User: A tyrosine sits among the nonpolar strand residues on one face of cystatin from Cyprinoidei. How does this nanobody meet that surface?

Target: MNTEMLKCGEWTPEEPITPEEEDICLKMKSDIEKKAGVTFKAYIPLSFRTQLVSGTNHLVKVYVGVGVCVHAMIYEALPCSGRKMTVTGVQHPKIACEPLIPFGH

Starting nanobody: QVQLQESGGGLVQAGGSLRLSCAASERLDSNYFEGWYRQAPGKEREFVATIFLEGRTYYADSVKGRFTISRDNAKNTVYLQMNSLKPEDTAVYYCAAHYILRGKNYNYWGQGTQVTVSS

Here is the predicted structure of the unmutated complex.
């Protein structure tokens, strides 16, 4: 049992936002808004989960005001692929009490 | 149960300043974040500012540069310093504490304090 690229794909537990994950949320704001079909007046990253794949999936919870969150899936490619980030999915609206549950295919 | 008490509202002329206070009934741990919201007549309640226990802050675009949120952890009190007030800042201002745990998110609201900005 070991450490490396071929060991995938468990999701970490939901953790409070870190500076690194906050930066990702902020950089991807406009892409998340585009998929959600709305411009957010409040945009406050709260928590995240990650999954190591060929790259990293970031599942993020962002508070968008008045008891509503958006959950977004952001794929970050490997450094050798330029670390391009893509919003691959959005769930909005989400009631703020909902846990982050991985979604997609 | 967390209870929140706002104070500091009132009538002020455009260009003036007010400081709102929100005292919490008990110490809030890192599972909380706190904020200010406002509601003008005929409008939905809107976000104004947020502060986390570690000091991270966020502001609505409409108040950036004019409003400052801060926290005195020893007094369990959050403040909103409101400068360069405009008539469009007139609203009832609500303090909120948002409790987040895995699978549980609770919102606690104060009673509100009226801010009226005259031209």
């Amino acid at each position: 049992m070991n450490t490396e690229m071929l060991k995938c794909g468990e999701w970490t537990p939901e953790e409070p936002i870190t500076p690194e994950e906050e930066d990702i949320c902020l950089k991807m704001k406009s892409d998340i808004e585009k998929k959600a079909g709305v411009t957010f007046k409040a945009y406050i990253p709260l928590s995240f989960r990650t999954q190591l794949v060929s790259g990293t999936n970031h599942l993020v919870k962002v508070y968008v005001g008045v008891g509503v969150c958006v959950h977004a899936m952001i794929y970050e490619a490997l450094p050798c692929s330029g670390r391009k980030m893509t919003v691959t999915g959005v769930q909005h609206p989400k009631i703020a009490c909902e846990p982050l549950i991985p979604f997609g295919h | 149960q967390v209870q929140l008490q706002e104070s500091g509202g009132g009538l002020v002329q455009a260009g003036g300043s007010l400081r709102l206070s929100c005292a919490a009934s008990e110490r809030l741990d890192s599972n909380y974040f706190e904020g200010w919201y406002r509601q003008a007549p005929g409008k939905e309640r809107e976000f104004v500012a947020t502060i986390f226990l570690e000091g991270r802050t966020y502001y609505a675009d409409s108040v950036k540069g004019r409003f400052t949120i801060s926290r005195d952890n020893a007094k369990n009190t959050v403040y909103l310093q409101m400068n360069s007030l405009k008539p469009e800042d007139t609203a009832v201002y609500y303090c909120a504490a948002h409790y987040i745990l895995r699978g549980k998110n609770y919102n606690y609201w104060g009673q509100g304090t009226q801010v009226t900005v005259s031209s």

Reply: The structures and binding changes here are all computed, with nothing measured. Numbering is sequential along each chain, not by antibody convention. The binder's F33, F47, T50 and F52 cover a patch formed by target A42, I44, L46 and that tyrosine, Y63, which hydrogen-bonds to binder Y37. In CDR2, R56 and Y58 lie by target P45, while CDR3 reaches target E14, A96 and C97. This design is the first baseline.

User: What do the binder swaps T50->I and N105->I do together?

Reply: The variant is predicted to bind worse. In the baseline, T50 in CDR2 rests against target I44, and N105 in CDR3 against target A96 and C97. The variant cannot be placed reliably, and neither swap can be blamed alone.

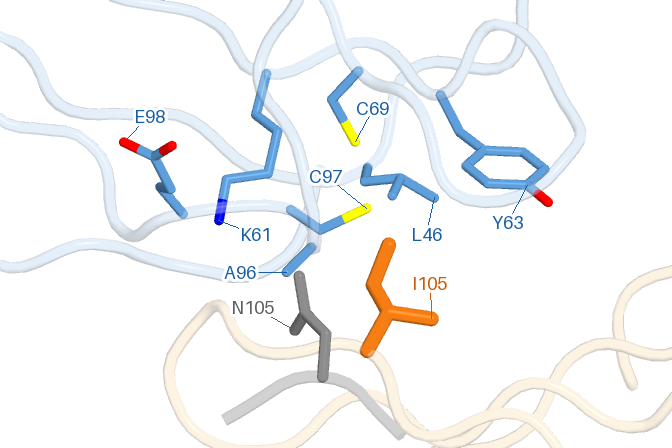
N105->I is shown near target Y63, A96 and C97, with the old side chain gray, the new one orange and target residues blue. Each close-up shows one of several predicted models, with close polar atoms joined by dashes; only those that persist from model to model count as bonds in the text.

User: What about R102->P with K104->D?

Reply: This pair is expected to help, and it becomes the baseline. Proline keeps the arginine's contact with target E14 and adds target P99, while aspartate gives up the lysine's faint touch on target C97. Elsewhere in CDR3, I100 gains target L46, L101 gains target E14 and P16, and N105 leaves target A96. Proline may stiffen the loop in a useful shape, though the credit belongs to the pair.

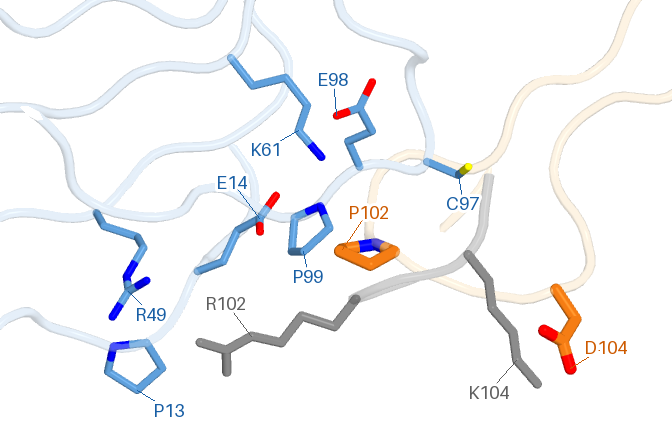
R102->P and K104->D are shown with target E14, C97 and P99.

User: And R56->A with G103->I?

Reply: They are predicted to impair binding severely. In this baseline, binder R56 forms a salt bridge with target E22 and a hydrogen bond to the target's P45 backbone, neither of which an alanine side chain can make. G103 in CDR3 only grazes target C97. No dependable structure emerges, and the two effects cannot be separated.

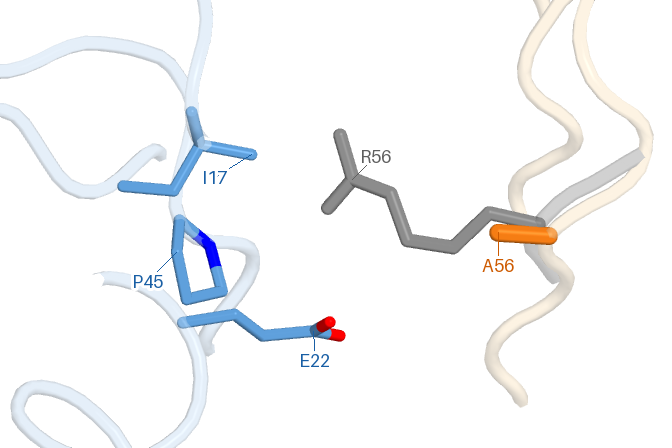
R56->A is laid onto the baseline pose beside target I17, E22 and P45.

User: How does R56->Y fare alone?

Reply: It is predicted to bind far worse, with no clear placement. Tyrosine can donate a hydrogen bond, but it lacks the charge and flexible reach that probably suit arginine to target E22 and P45.

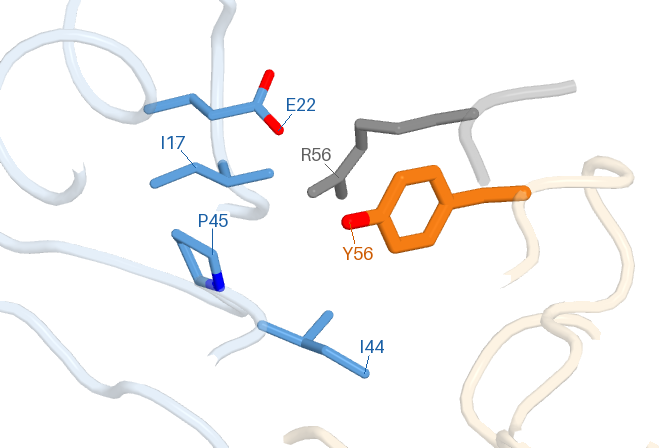
R56->Y is shown with target I17, E22, I44 and P45.

User: What happens with Y58->W?

Reply: The swap is expected to hurt badly. Binder Y58 lays its ring against target I44 and P45 and hydrogen-bonds to E22 on the target's helix. The new arrangement is uncertain, but tryptophan is bulkier and has no hydroxyl, so it plausibly cannot fill both roles.

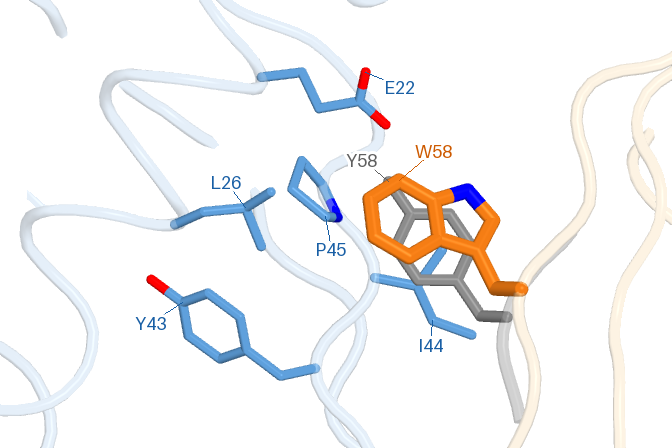
Y58->W is shown among target E22, Y43, I44 and P45.

User: Back in CDR3, what does G103->L do?

Reply: Binding is predicted to be much worse. The glycine only brushes target C97, and the variant has no reliable structure, so contacts do not explain the loss. The loop may need a backbone turn that glycine makes more easily than leucine.

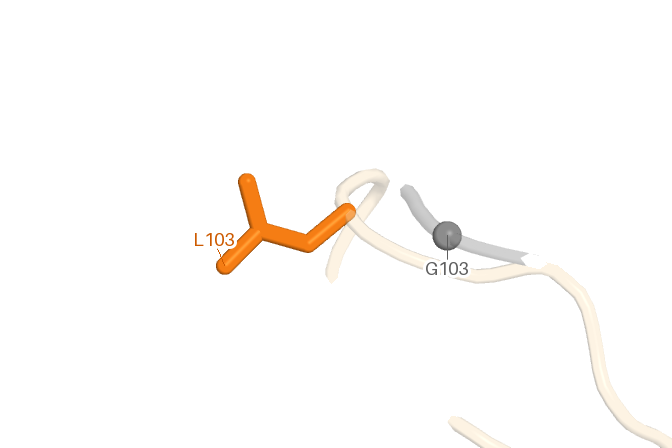
G103->L is shown with no target residue close enough to be drawn.

User: Suppose Y58->W comes with P102->F?

Reply: That combination is predicted to be very damaging too. Besides taking the tyrosine away from target E22, I44 and P45, it replaces the proline that meets target E14 and P99. No trustworthy pose results. The tryptophan swap is costly even alone, so the phenylalanine's own effect stays unknown.

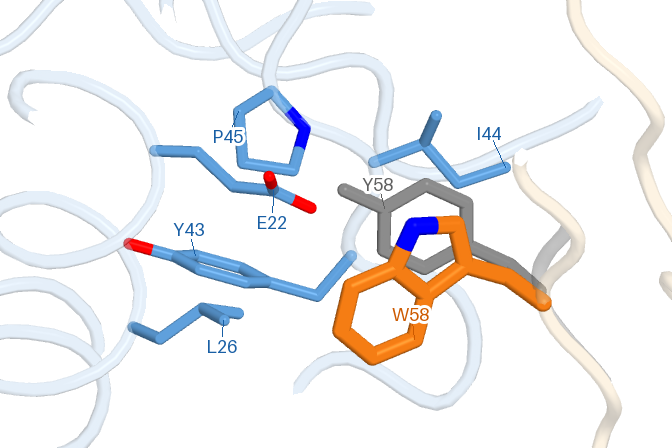
Y58->W is laid onto the baseline pose near target E22, Y43, I44 and P45.

User: How about E54->N with P102->R?

Reply: This variant is predicted to bind worse. Position 54 in CDR2 has no lasting contact with the target as either residue. Arginine at 102 still meets target E14 but misses P99, and binder Y58 loses its contact with target P45. That fits a preference for proline at 102, although the accompanying swap prevents a firm conclusion.

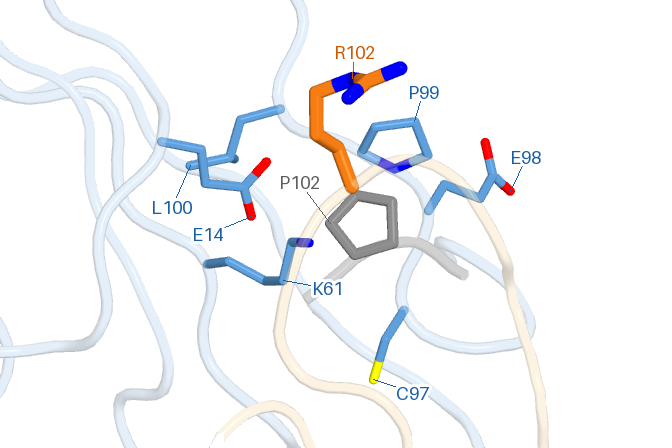
P102->R is shown with target E14, C97, E98 and P99.

User: What is the effect of Y58->F?

Reply: It is predicted to impair binding sharply, and the variant's position on the target is unresolved. Phenylalanine keeps a ring that could cover target I44 and P45, and lacks only the hydroxyl. The hydrogen bond to target E22 therefore seems to be a major part of what the tyrosine supplies.

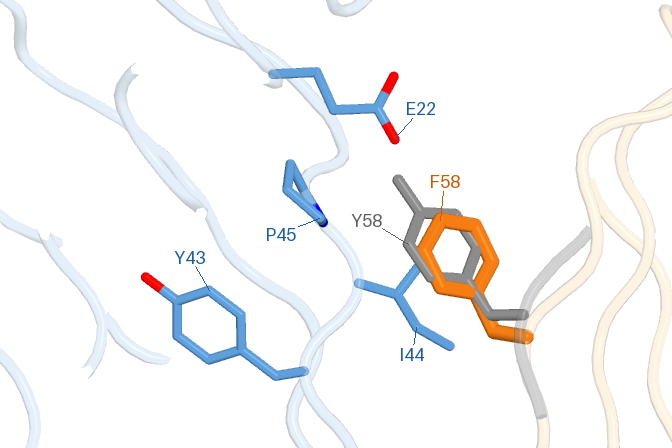
Y58->F is shown beside target E22, Y43, I44 and P45.

User: And R56->G?

Reply: Glycine here is expected to hurt greatly, and gives no convincing complex. It removes the whole side chain that reaches target E22 and the P45 backbone, and it may also loosen CDR2. Since the smallest residue fares badly, as the bulky tyrosine does, crowding alone is an unlikely explanation at this position.

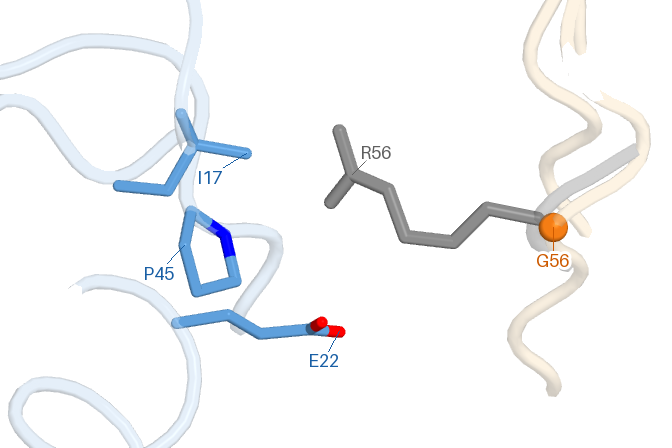
R56->G is laid onto the baseline pose with target I17, E22 and P45.

User: What if G103->L is paired with Y106->T?

Reply: Together they are predicted to impair binding. In the baseline, Y106 in CDR3 lies against target A96 and C97 and hydrogen-bonds to the A96 backbone. Neither the threonine nor the leucine keeps a steady hold on the target, though binder P102 picks up target C97. The loss is milder than with G103->L alone, which the contacts do not readily explain.

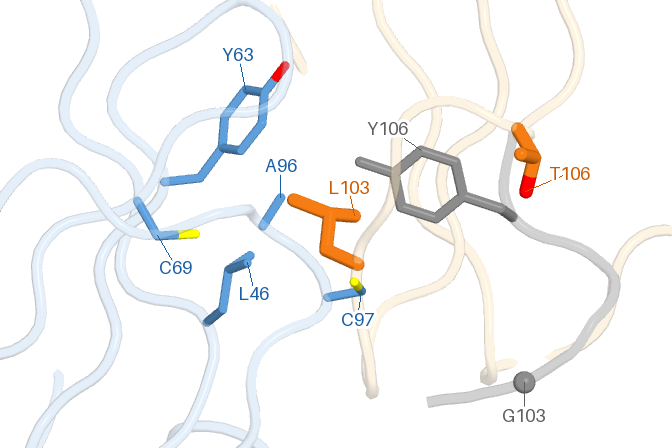
Y106->T and G103->L are shown near target Y63, A96 and C97, with the baseline binder laid onto the new pose.

User: How does T50->E compare with the baseline?

Reply: It is predicted to bind far worse. The small threonine sits against target I44, and where the glutamate goes is uncertain. A longer, charged side chain probably fits poorly on this nonpolar patch, where it would shed water without gaining an opposite charge.

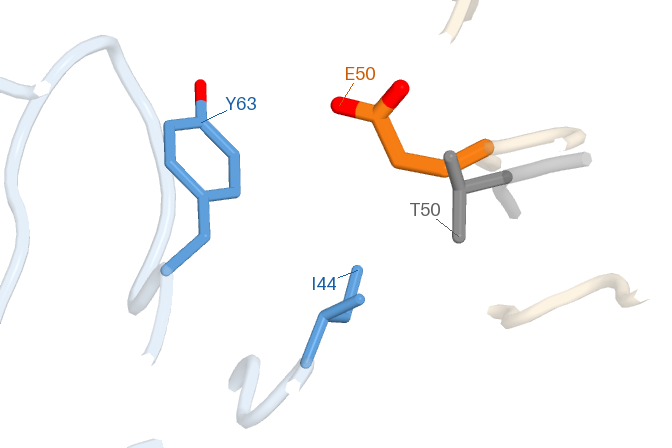
T50->E is shown with target I44 and Y63.

User: What does R56->F give?

Reply: The swap is predicted to be highly damaging, with no settled arrangement of the two proteins. A phenylalanine ring can neither pair with the charge of target E22 nor donate a hydrogen bond to the P45 backbone. Nonpolar bulk appears to be no substitute for arginine's polar tip.

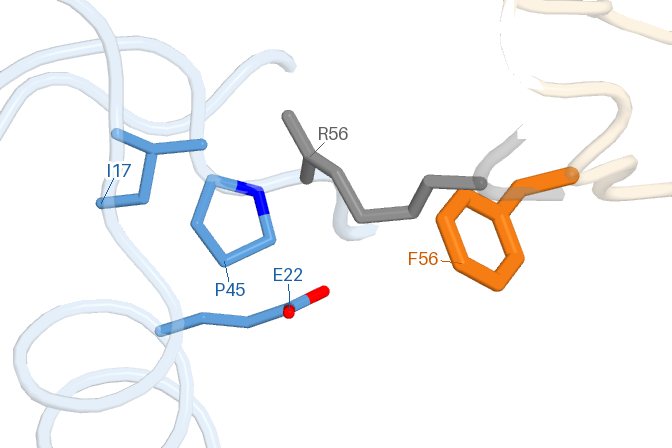
R56->F is shown near target I17, E22 and P45.

User: What about N105->Y?

Reply: This swap is predicted to improve binding greatly, and the variant becomes the baseline. The asparagine has no stable contact in the outgoing baseline, whereas tyrosine spreads across target G67, A96 and C97 and hydrogen-bonds to the G67 backbone. Its longer side chain likely closes a gap between CDR3 and these target loops. Other contacts shift as well: binder F33 gains target I44, binder I100 gains target Y63 and A96, and binder Y37 lets go of target V66 and Y63, including its hydrogen bond.

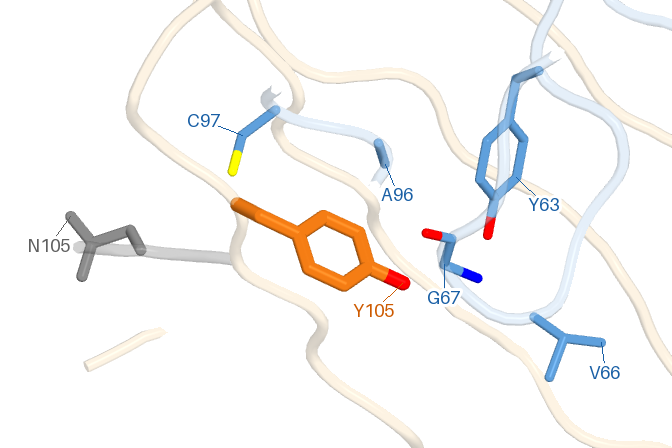
N105->Y is shown among target Y63, G67, A96 and C97, with the earlier binder laid onto the new pose.

User: And L101->S?

Reply: It is expected to help, and it is carried into the baseline. Leucine and serine each only skim target C97, so direct contact does not account for the gain. Elsewhere, binder H98 and Y105 form hydrogen bonds to target Y63, and binder Y37 returns to target V66. Meanwhile binder F33, I100 and P102 lose target I44, L46 and P99, respectively. A small polar residue may let CDR3 settle more favorably around the target's tyrosine.

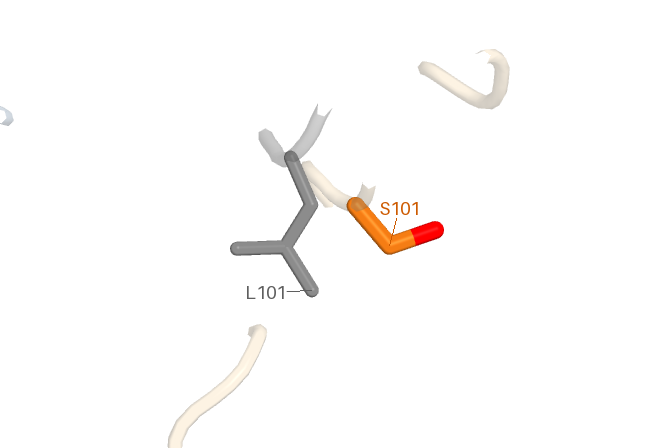
L101->S is shown with no target residue near enough to appear.

User: How does Y58->N fare?

Reply: The variant is predicted to bind much worse. Asparagine still touches target I44, but loses the tyrosine's contact with target P45 and its hydrogen bond to E22, presumably because it is too short. Binder Y37 and W109 also leave target V66, and binder H98 loses its bond to target Y63. Binder R56 regains a salt bridge to target E22, and binder G103 forms a backbone hydrogen bond with target C97, but these do not make up the difference.

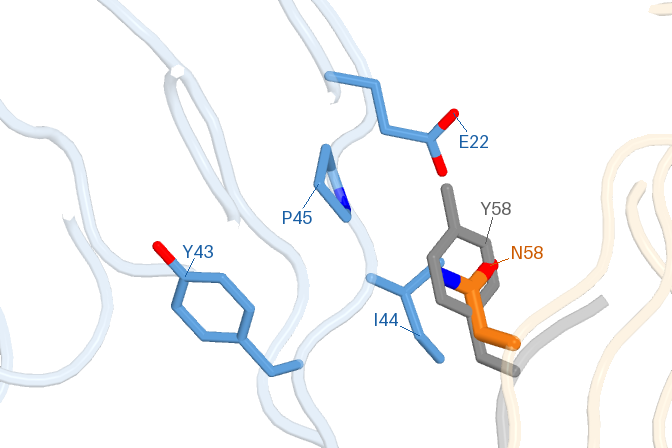
Y58->N is shown with target E22, Y43, I44 and P45.

User: What happens with R56->N?

Reply: It is expected to hurt severely, and no reliable placement is found. In this baseline, the arginine hydrogen-bonds to the target's P45 backbone without the salt bridge to E22. Asparagine is also a donor, but it is much shorter and uncharged, which suggests that reach, charge or both matter here.

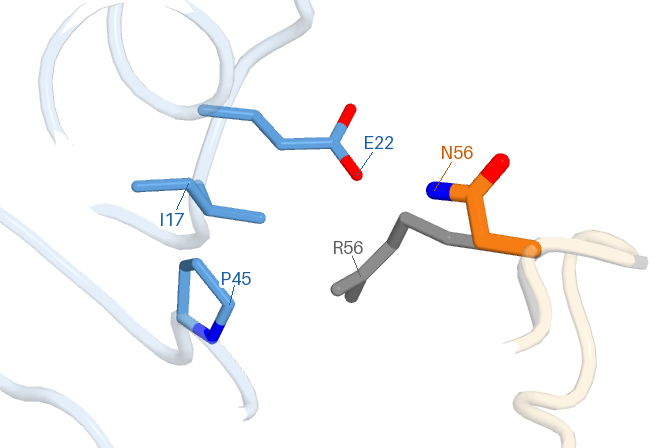
R56->N is laid onto the baseline pose next to target I17, E22 and P45.

User: Which design comes out best overall?

Reply: The variant carrying R102->P, K104->D, N105->Y and L101->S, all in CDR3. It is predicted to bind far better than the starting nanobody, and its interface is modelled with confidence.

Final nanobody: QVQLQESGGGLVQAGGSLRLSCAASERLDSNYFEGWYRQAPGKEREFVATIFLEGRTYYADSVKGRFTISRDNAKNTVYLQMNSLKPEDTAVYYCAAHYISPGDYYNYWGQGTQVTVSS

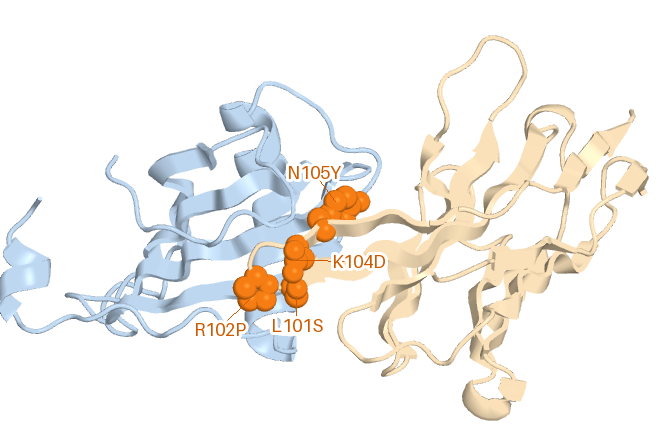
The final complex is shown with the target pale blue, the binder pale orange and the side chains that differ from the start as orange spheres.

User: So what does this target want from a binder?

Reply: The predictions favor aromatic cover for target A42, I44, L46 and Y63, supplied by binder F33, F47 and F52, although no variant tests those three. Beside them, a small uncharged threonine suits position 50. CDR2 appears to depend on arginine at 56, a long, positive donor that reaches the target's P45 backbone, and on tyrosine at 58, whose ring covers target I44 and P45 while its hydroxyl meets E22.

In CDR3, the predictions favor tyrosine at 105, spanning target Y63, G67, A96 and C97, along with serine at 101 and the pairing of proline at 102 with aspartate at 104. Binder H98 and I100 add contacts with target Y63, and framework residues Y37 and W109 rest on target V66. The predictions argue against replacing binder R56 or Y58, even where only the tyrosine's hydroxyl is lost, against glutamate at 50, and against a bulky nonpolar side chain in place of G103.